Interviewer: A leucine on a helix near the end of SecB meets side chains from two strands and a loop of our starting minibinder. The target is this protein-export protein from an unclassified Candidatus Pelagibacter.

Target sequence: MEYKIVTKFLKDISFEVPNAETLLLFENDIHKYNLKIDIKSKVIKNKLIQVDTILKFLDETASERKAQVEVTVAAVANIDGDLTDKEKLERTLLVSIPTEIYPYLFEVFSFLIEKSGLPKLKVEKTVDFEKLYQQRNK

Starting binder: GITFDMTITIQLKKDKKTGEWYAPTIDDTSGGVIIIKFTEYDDDDNVVDVEYVYIYLNDDDDQ

Here is the predicted structure of the unmutated complex.
């Protein structure tokens, strides 16, 4: 369904490289880290919906502080359509809006990865959110 | 009202040619999970229903 992004903003950055050992041991530890993408939606008022897209690089199994990079971009969108149309709304919030804002998110995230001192980690400049969403049909 | 959330967790892979670690695309992944959450609210913004869908990215019947 149609929508208009009325504003977008960098909502949060969480960045930590806690010590030199993190960097020195990273090649042995990198397999424990995951790339995680979160999309969270919240109705602000009427047809005004905030969609947060969050890109994370972390080891969720760690009991001690390790490297962590997390970037949140919020898009505030005015939805032009029937909000009771569950399928169309779901695709708008989980595919269309994240696809539009991902380049803005990626610029910040890739800069943080570059400055972290961690060995080269490649993250795609684009994410096919439609293909990810379609996995529900398997 | 209704809302949707999605979480995608992707396992890193190592490029054998370059030695670089990367997050694979959906067609290239050997592991990961997608979680889709649907939440329904009443007129007072109380949650009245929550539903989840779990999709495992390497779950393929290729026998």
């Amino acid at each position: 369904m149609e929508y208009k992004i009325v504003t977008k903003f960098l909502k949060d950055i969480s960045f930590e490289v806690p010590n030199a050992e993190t960097l020195l041991l990273f090649e042995n530890d990198i397999h424990k880290y995951n790339l995680k993408i979160d999309i969270k939606s919240k109705v602000i008022k009427n047809k005004l919906i905030q969609v947060d897209t969050i890109l994370k690089f972390l080891d969720e199994t760690a009991s001690e502080r390790k490297a962590q990079v997390e970037v949140t971009v919020a898009a505030v969108a005015n939805i032009d359509g029937d909000l009771t149309d569950k399928e169309k709304l779901e695709r708008t919030l989980l595919v269309s809006i994240p696809t539009e804002i991902y380049p803005y998110l990626f610029e910040v995230f890739s800069f943080l990865i570059e400055k972290s001192g961690l060995p080269k980690l490649k993250v795609e400049k684009t994410v096919d959110f439609e293909k990810l969403y379609q996995q529900r049909n398997k | 009202g209704i809302t949707f959330d999605m979480t995608i967790t992707i396992q890193l892979k190592k490029d054998k040619k370059t030695g670089e670690w990367y997050a694979p695309t959906i067609d290239d992944t050997s592991g990961g999970v997608i979680i889709i959450k649907f939440t329904e609210y009443d007129d007072d913004d109380n949650v009245v229903d929550v539903e989840y869908v779990y999709i495992y990215l390497n779950d393929d019947d290729d026998q």

How do they fit together?

Designer: All structures and binding effects here are predicted, not measured. That leucine is SecB's Leu132. The binder's first strand pairs with the target strand running from Leu35 to Ser41, and other binder side chains reach the surrounding helices and loops. Each trial alters the parent, meaning the best binder so far.

Interviewer: What happens in trial 1, with K14V, I34V, F38Y and I55Y?

Designer: The binder's Lys14 has no lasting contact. Ile34 touches SecB's Leu132 and Gln135, Phe38 its Lys86, and Ile55 its Gln135 and Arg136. Computed binding holds about level, so the parent stays. Val34 loses Gln135, while Tyr55 adds a hydrogen bond to the target's Leu132 backbone. Gains and losses may cancel.

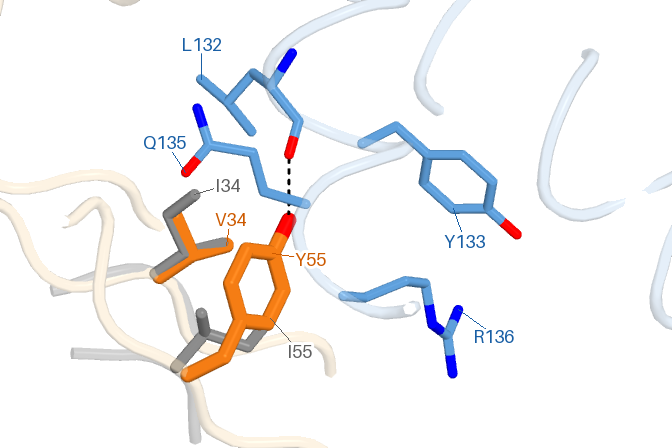
I55Y and I34V near Leu132, Gln135 and Arg136, with old side chains gray, new ones orange and target residues blue. Throughout, dashed lines are the polar contacts of just the one model drawn; some don't hold up in repeat predictions, and the text doesn't count them.

Interviewer: Trial 2 is T3S, where the binder's threonine rests against SecB's Ser41.

Designer: The modelled interaction hardly changes, and the parent remains. Serine only grazes Ser41, but the binder's Phe4 gains a backbone hydrogen bond with it. Threonine's methyl group seems dispensable.

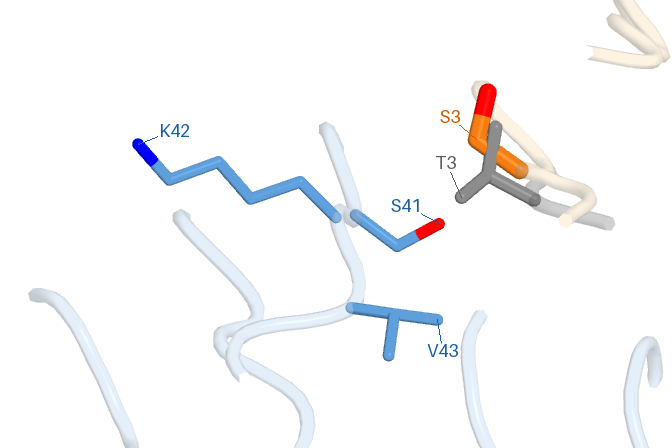
T3S beside the target's Ser41, Lys42 and Val43.

Interviewer: And trial 3, combining M6I, I10M, F38H and L57G?

Designer: Met6 and Ile10 pair with SecB's Ile39 and Leu35 through the backbone, and Met6 also touches its Leu94. Phe38 meets the target's Lys86, and Leu57 brushes its Gln135. The variant is a poorer predicted binder and is dropped. Ile6 and Met10 add packing along the target strand, His38 hydrogen-bonds to SecB's Glu90, and Gly57 loses touch. These contacts don't explain the decline.

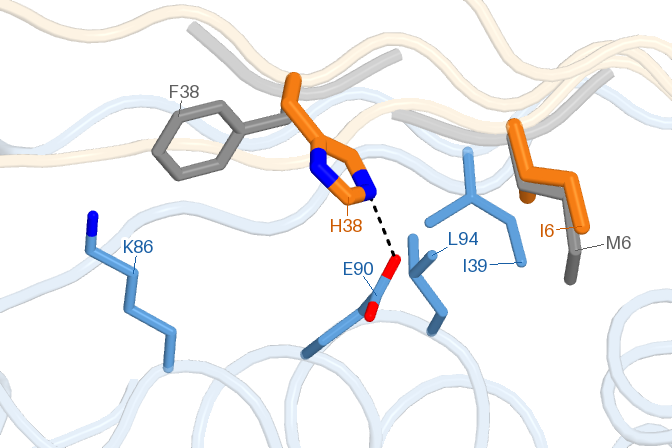
M6I and F38H with the target's Ile39, Lys86, Glu90 and Leu94.

Interviewer: Trial 4 makes M6K, at the binder's contact with Leu94, and Y22W, where tyrosine lies against SecB's Lys122.

Designer: Computed binding goes down sharply, and no reliable complex emerges. Lysine would put a charge among hydrophobic target side chains, a plausible cause, though the larger tryptophan could contribute.

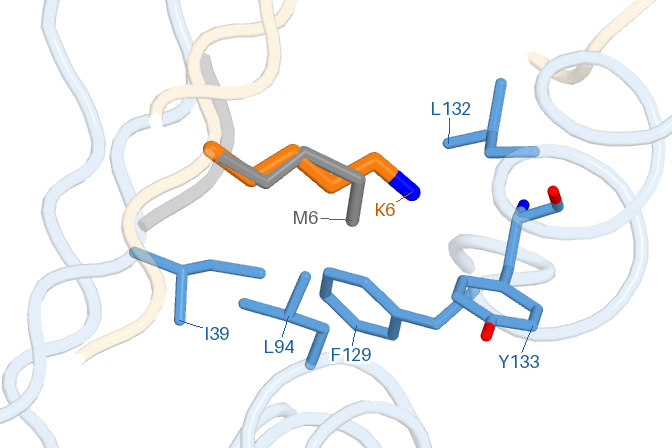
M6K near the target's Ile39, Leu94 and Phe129.

Interviewer: Trial 5 tries D59E, at a binder loop residue without steady target contact.

Designer: Predicted binding is much the same, so the starting design remains the parent. Glutamate keeps the charge and doesn't engage SecB either.

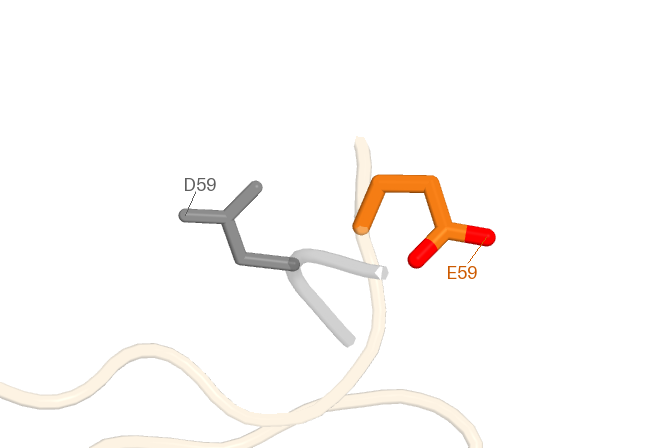
D59E, with no target residue near enough to draw.

Interviewer: What about T3M, T7V, W21L and A23D in trial 6?

Designer: Thr3 touches SecB's Ser41, and Thr7 touches its Lys36 and hydrogen-bonds to its Asp38. Trp21 lies against the target's Ile30 and His31 and pairs with its Lys122 backbone, while Ala23 meets its Leu35. The modelled interaction is about as strong as before, and nothing is kept. Met3 reaches further, to SecB's Val43, Ile49 and Leu93. Leu21 and Asp23 extend backbone pairing along the target's Lys120 to Lys122, but Val7 cannot make threonine's hydrogen bond. The wider contact brings no net benefit.

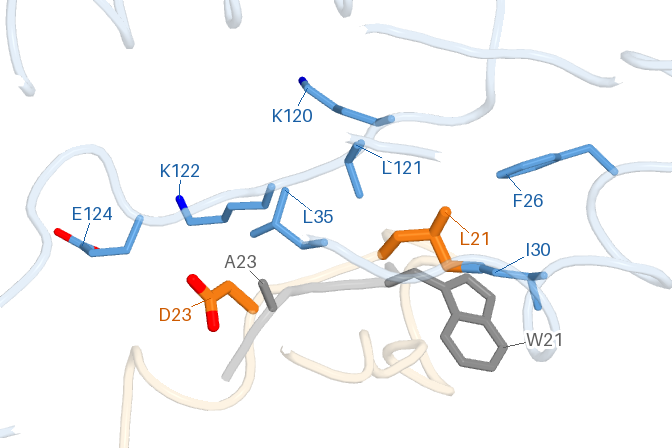
W21L and A23D near the target's Phe26, Ile30, Leu121 and Lys122.

Interviewer: Trial 7 pairs D5E with I26A. What do the old residues touch?

Designer: Asp5 lies against SecB's Lys40 and hydrogen-bonds to its Ser41 backbone. Ile26 covers the target's Lys131, Leu132 and Gln135. Computed binding barely moves, leaving the parent in place. Glu5 loses the hydrogen bond, and Ala26 just skims the target's Asp128 and Lys131. Added contacts from the binder's Phe4 and Ile8 may compensate.

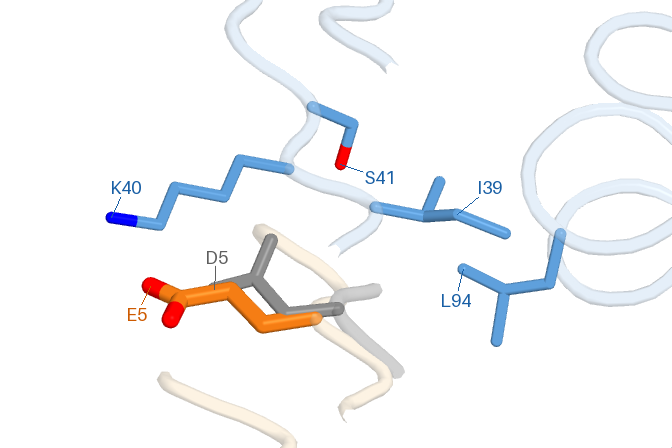
D5E beside the target's Lys40 and Ser41.

Interviewer: How does trial 8 go, with I8V, L12M, F38W and E51V?

Designer: Ile8 packs against SecB's Ile37 and Leu132, and Leu12 sits among its Ile30, Tyr33, Phe57 and Leu121. Phe38 meets the target's Lys86, which Glu51 grazes. The modelled interaction gets weaker, so these are discarded. Val8 loses side-chain contact with Ile37, Met12 loses Tyr33 and Leu121, Trp38 scarcely reaches Lys86, and Val51 disengages. Thinner hydrophobic packing is a likely reason, with no single substitution isolated.

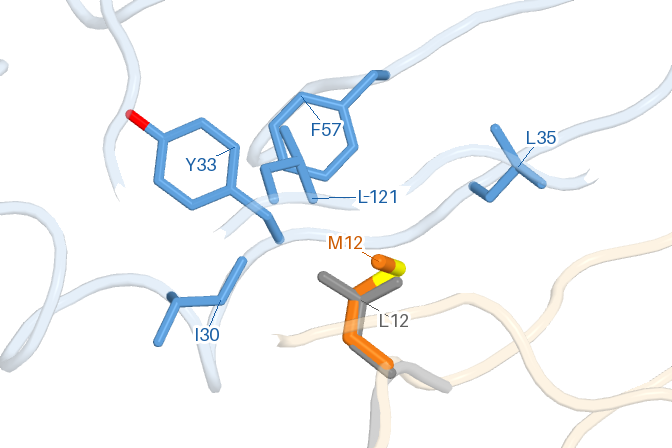
L12M among the target's Ile30, Tyr33, Phe57 and Leu121.

Interviewer: Trial 9 puts L12D into that same cluster, together with Y56F, where the binder has no steady contact.

Designer: This is a far poorer predicted binder, with no dependable placement on SecB. Burying a carboxylate among nonpolar groups is costly, so I suspect Asp12, although Phe56 isn't tested separately.

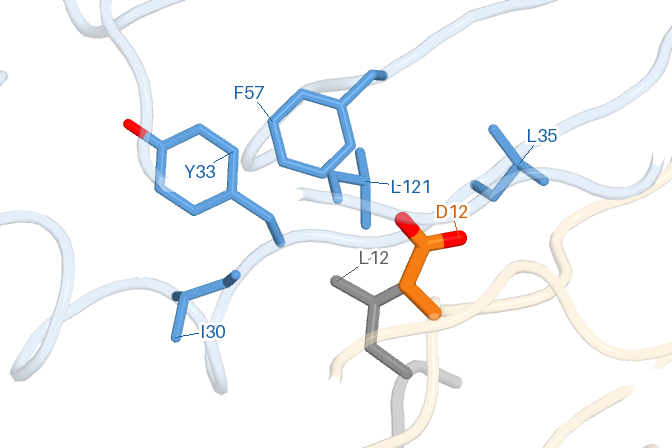
L12D laid onto the parent's pose, near the target's Ile30, Tyr33, Phe57 and Leu121.

Interviewer: Trial 10 makes I8L and I34V. Both isoleucines touch SecB's Leu132, with Ile8 also on its Ile37 and Ile34 on its Gln135.

Designer: Computed binding stays roughly where it is, as does the parent. Both new side chains keep Leu132 and lose the other partner. The binder's Met6, Ile10 and Ile36 pick up hydrophobic contacts, perhaps making up the difference.

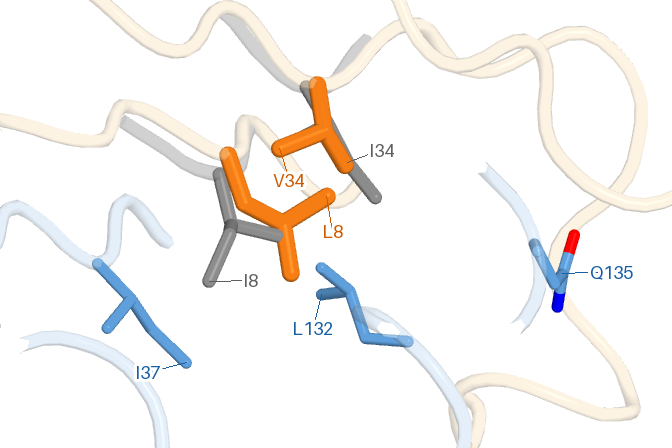
I8L and I34V with the target's Ile37, Leu132 and Gln135.

Interviewer: And M6L, Q11K, F38P and I55V in trial 11?

Designer: Met6 contacts SecB's Ile39 and Leu94, Gln11 brushes its Asn34, Phe38 meets its Lys86, and Ile55 its Gln135 and Arg136. The modelled interaction gets much weaker, and the binder's position is uncertain. Proline lacks a backbone amide hydrogen and could disrupt the binder's own sheet, but the other substitutions may share responsibility.

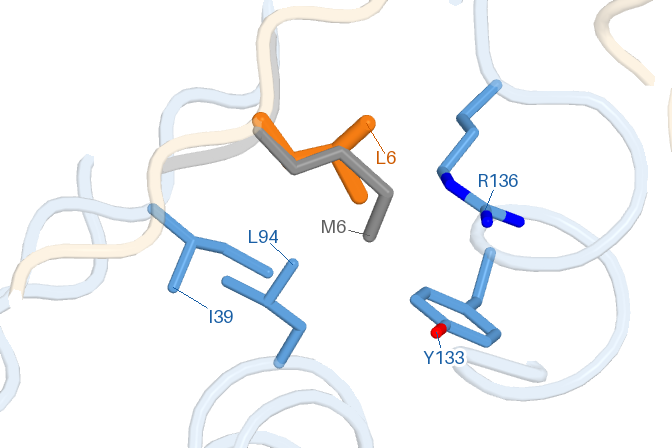
M6L near the target's Ile39, Leu94 and Tyr133.

Interviewer: Trial 12 is D59N, again at the binder's noncontacting aspartate.

Designer: It is neither a better nor a poorer predicted binder, so we still have the original parent. Asparagine also stays clear of SecB, suggesting this charge matters little.

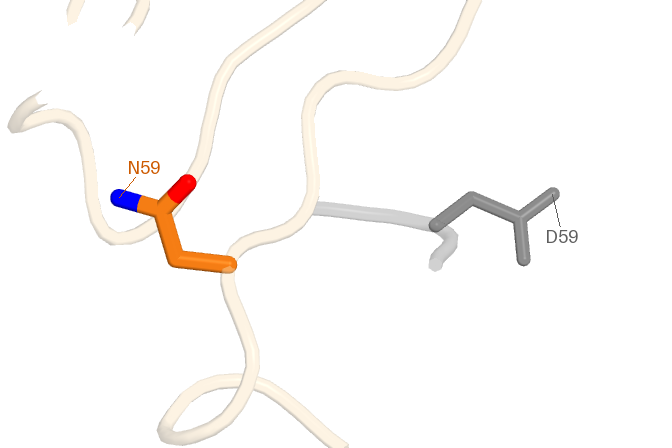
D59N, with the old binder laid onto the new pose and no target residue close enough to draw.

Interviewer: Trial 13 combines T3S, beside SecB's Ser41, with I26A, over its Lys131, Leu132 and Gln135.

Designer: Computed binding goes up, and this becomes the parent. Both smaller side chains make only glancing contact. However, the binder's Phe4 gains backbone pairing with Ser41, and its Thr25 now touches SecB's Val127 and hydrogen-bonds to the Thr126 backbone. The loop may settle differently. Neither substitution helps in its earlier trial, so the benefit may depend on the combination.

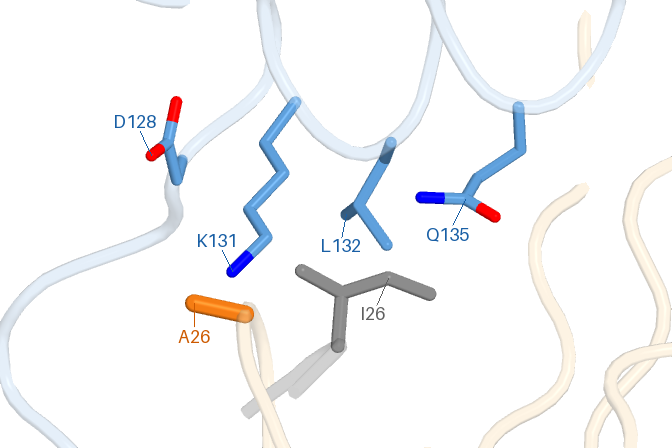
I26A near the target's Asp128, Lys131, Leu132 and Gln135.

Interviewer: Trial 14 applies T25M and I55Q to that parent.

Designer: Thr25 has those contacts plus backbone pairing with SecB's Asp128, and Ile55 lies against the target's Gln135 and Arg136. Down goes computed binding, steeply, leaving no trustworthy pose, and both are rejected. Methionine lacks threonine's hydroxyl and glutamine makes a nonpolar contact polar, so either could be responsible.

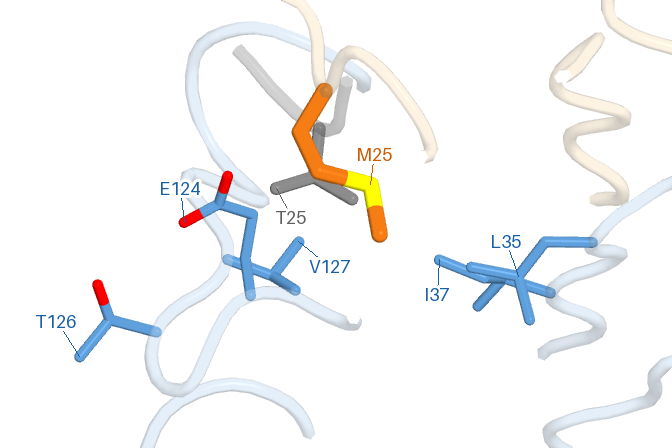
T25M near the target's Glu124, Thr126 and Val127.

Interviewer: Trial 15 is I10S. The binder's isoleucine pairs with SecB's Leu35 through the backbone.

Designer: The modelled interaction gets stronger, and Ser10 is carried forward. The pairing survives, since it needs no particular side chain. Further along, the binder's Ser3 gains a hydrogen bond to the target's Ser41 backbone, while its Thr25 loses the one to Thr126. The local contacts don't explain the improvement.

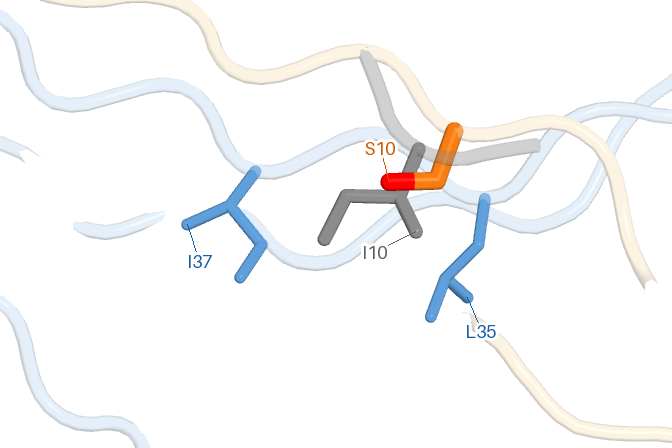
I10S beside the target's Leu35 and Ile37.

Interviewer: What about M6P and T9F in trial 16?

Designer: Met6 pairs with SecB's Ile39 and touches its Leu94, while Thr9 rests on its Asn34 and Lys36. A much poorer predicted binder results, without a credible bound arrangement, so the parent stands. Proline probably breaks the strand pairing, though phenylalanine's bulk could also interfere.

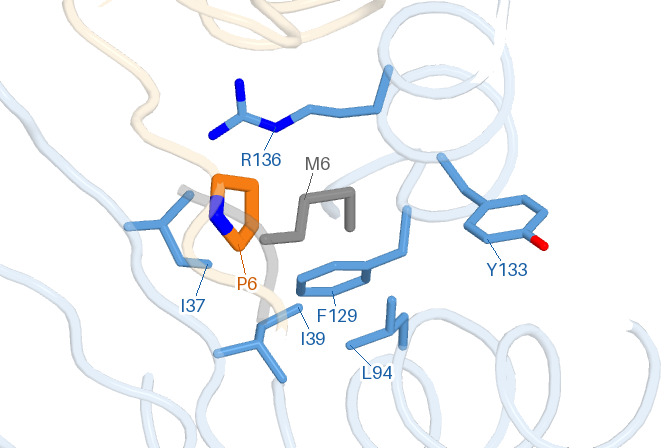
M6P near the target's Ile37, Ile39 and Leu94.

Interviewer: Trial 17 makes F4Y, S10I, A26I and I36L.

Designer: Phe4 pairs with SecB's Ser41 and packs among its Lys86, Leu89, Glu90 and Leu94. Ser10 pairs with the target's Leu35, Ala26 touches its Lys131, and Ile36 now meets its Leu132 and Gln135. Computed binding goes up, making this the parent. Tyr4 keeps all but Lys86, and Leu36 keeps both partners. The restored Ile10 packs against Leu35, and Ile26 regains Leu132 and Gln135. Fuller hydrophobic packing may help, but no substitution can take individual credit.

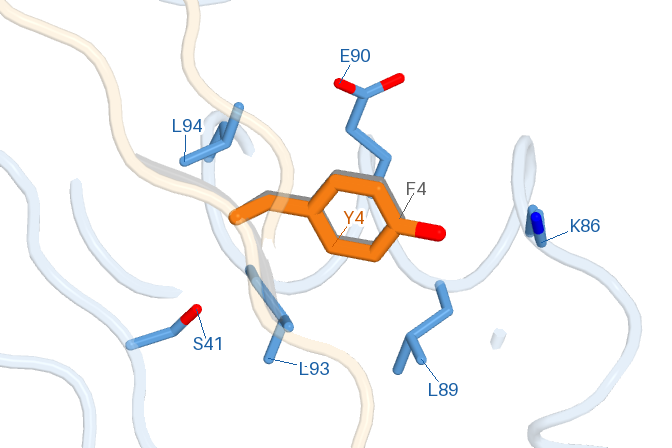
F4Y among the target's Ser41, Leu89, Glu90 and Leu94.

Interviewer: Which design is best overall?

Designer: That one, a far better predicted binder than the start, with a confidently modelled interface. Its net substitutions are just T3S, F4Y and I36L.

Final binder: GISYDMTITIQLKKDKKTGEWYAPTIDDTSGGVIILKFTEYDDDDNVVDVEYVYIYLNDDDDQ

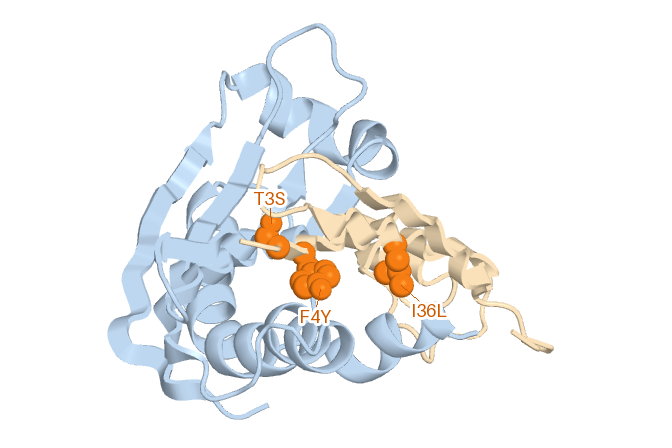
The final complex, with the target pale blue, the binder pale orange and side chains that differ from the start as orange spheres.

Interviewer: So what does SecB want from a binder?

Designer: The predictions favor an unbroken strand whose positions 4, 6, 8 and 10 pair with SecB's Ser41, Ile39, Ile37 and Leu35. They favor an aromatic ring at 4, methionine at 6 against the target's Leu94, an aliphatic side chain at 8, and leucine at 12 in the hydrophobic cluster around the target's Phe57. Every variant replacing Met6 or Leu12 fares worse, although each carries other substitutions too.

In the best model, the binder's Trp21 and Ala23 pair with SecB's Lys122, and its Ile26 and Leu36 cover Leu132. Binder acids form salt bridges with the target's Lys42, Lys86, Lys131 and Arg136. Positions 10 and 26 accept small or larger side chains depending on context, and position 59 seems indifferent. The predictions argue against charge at 6 or 12, proline in the strands, and assuming that more contacts make a better design.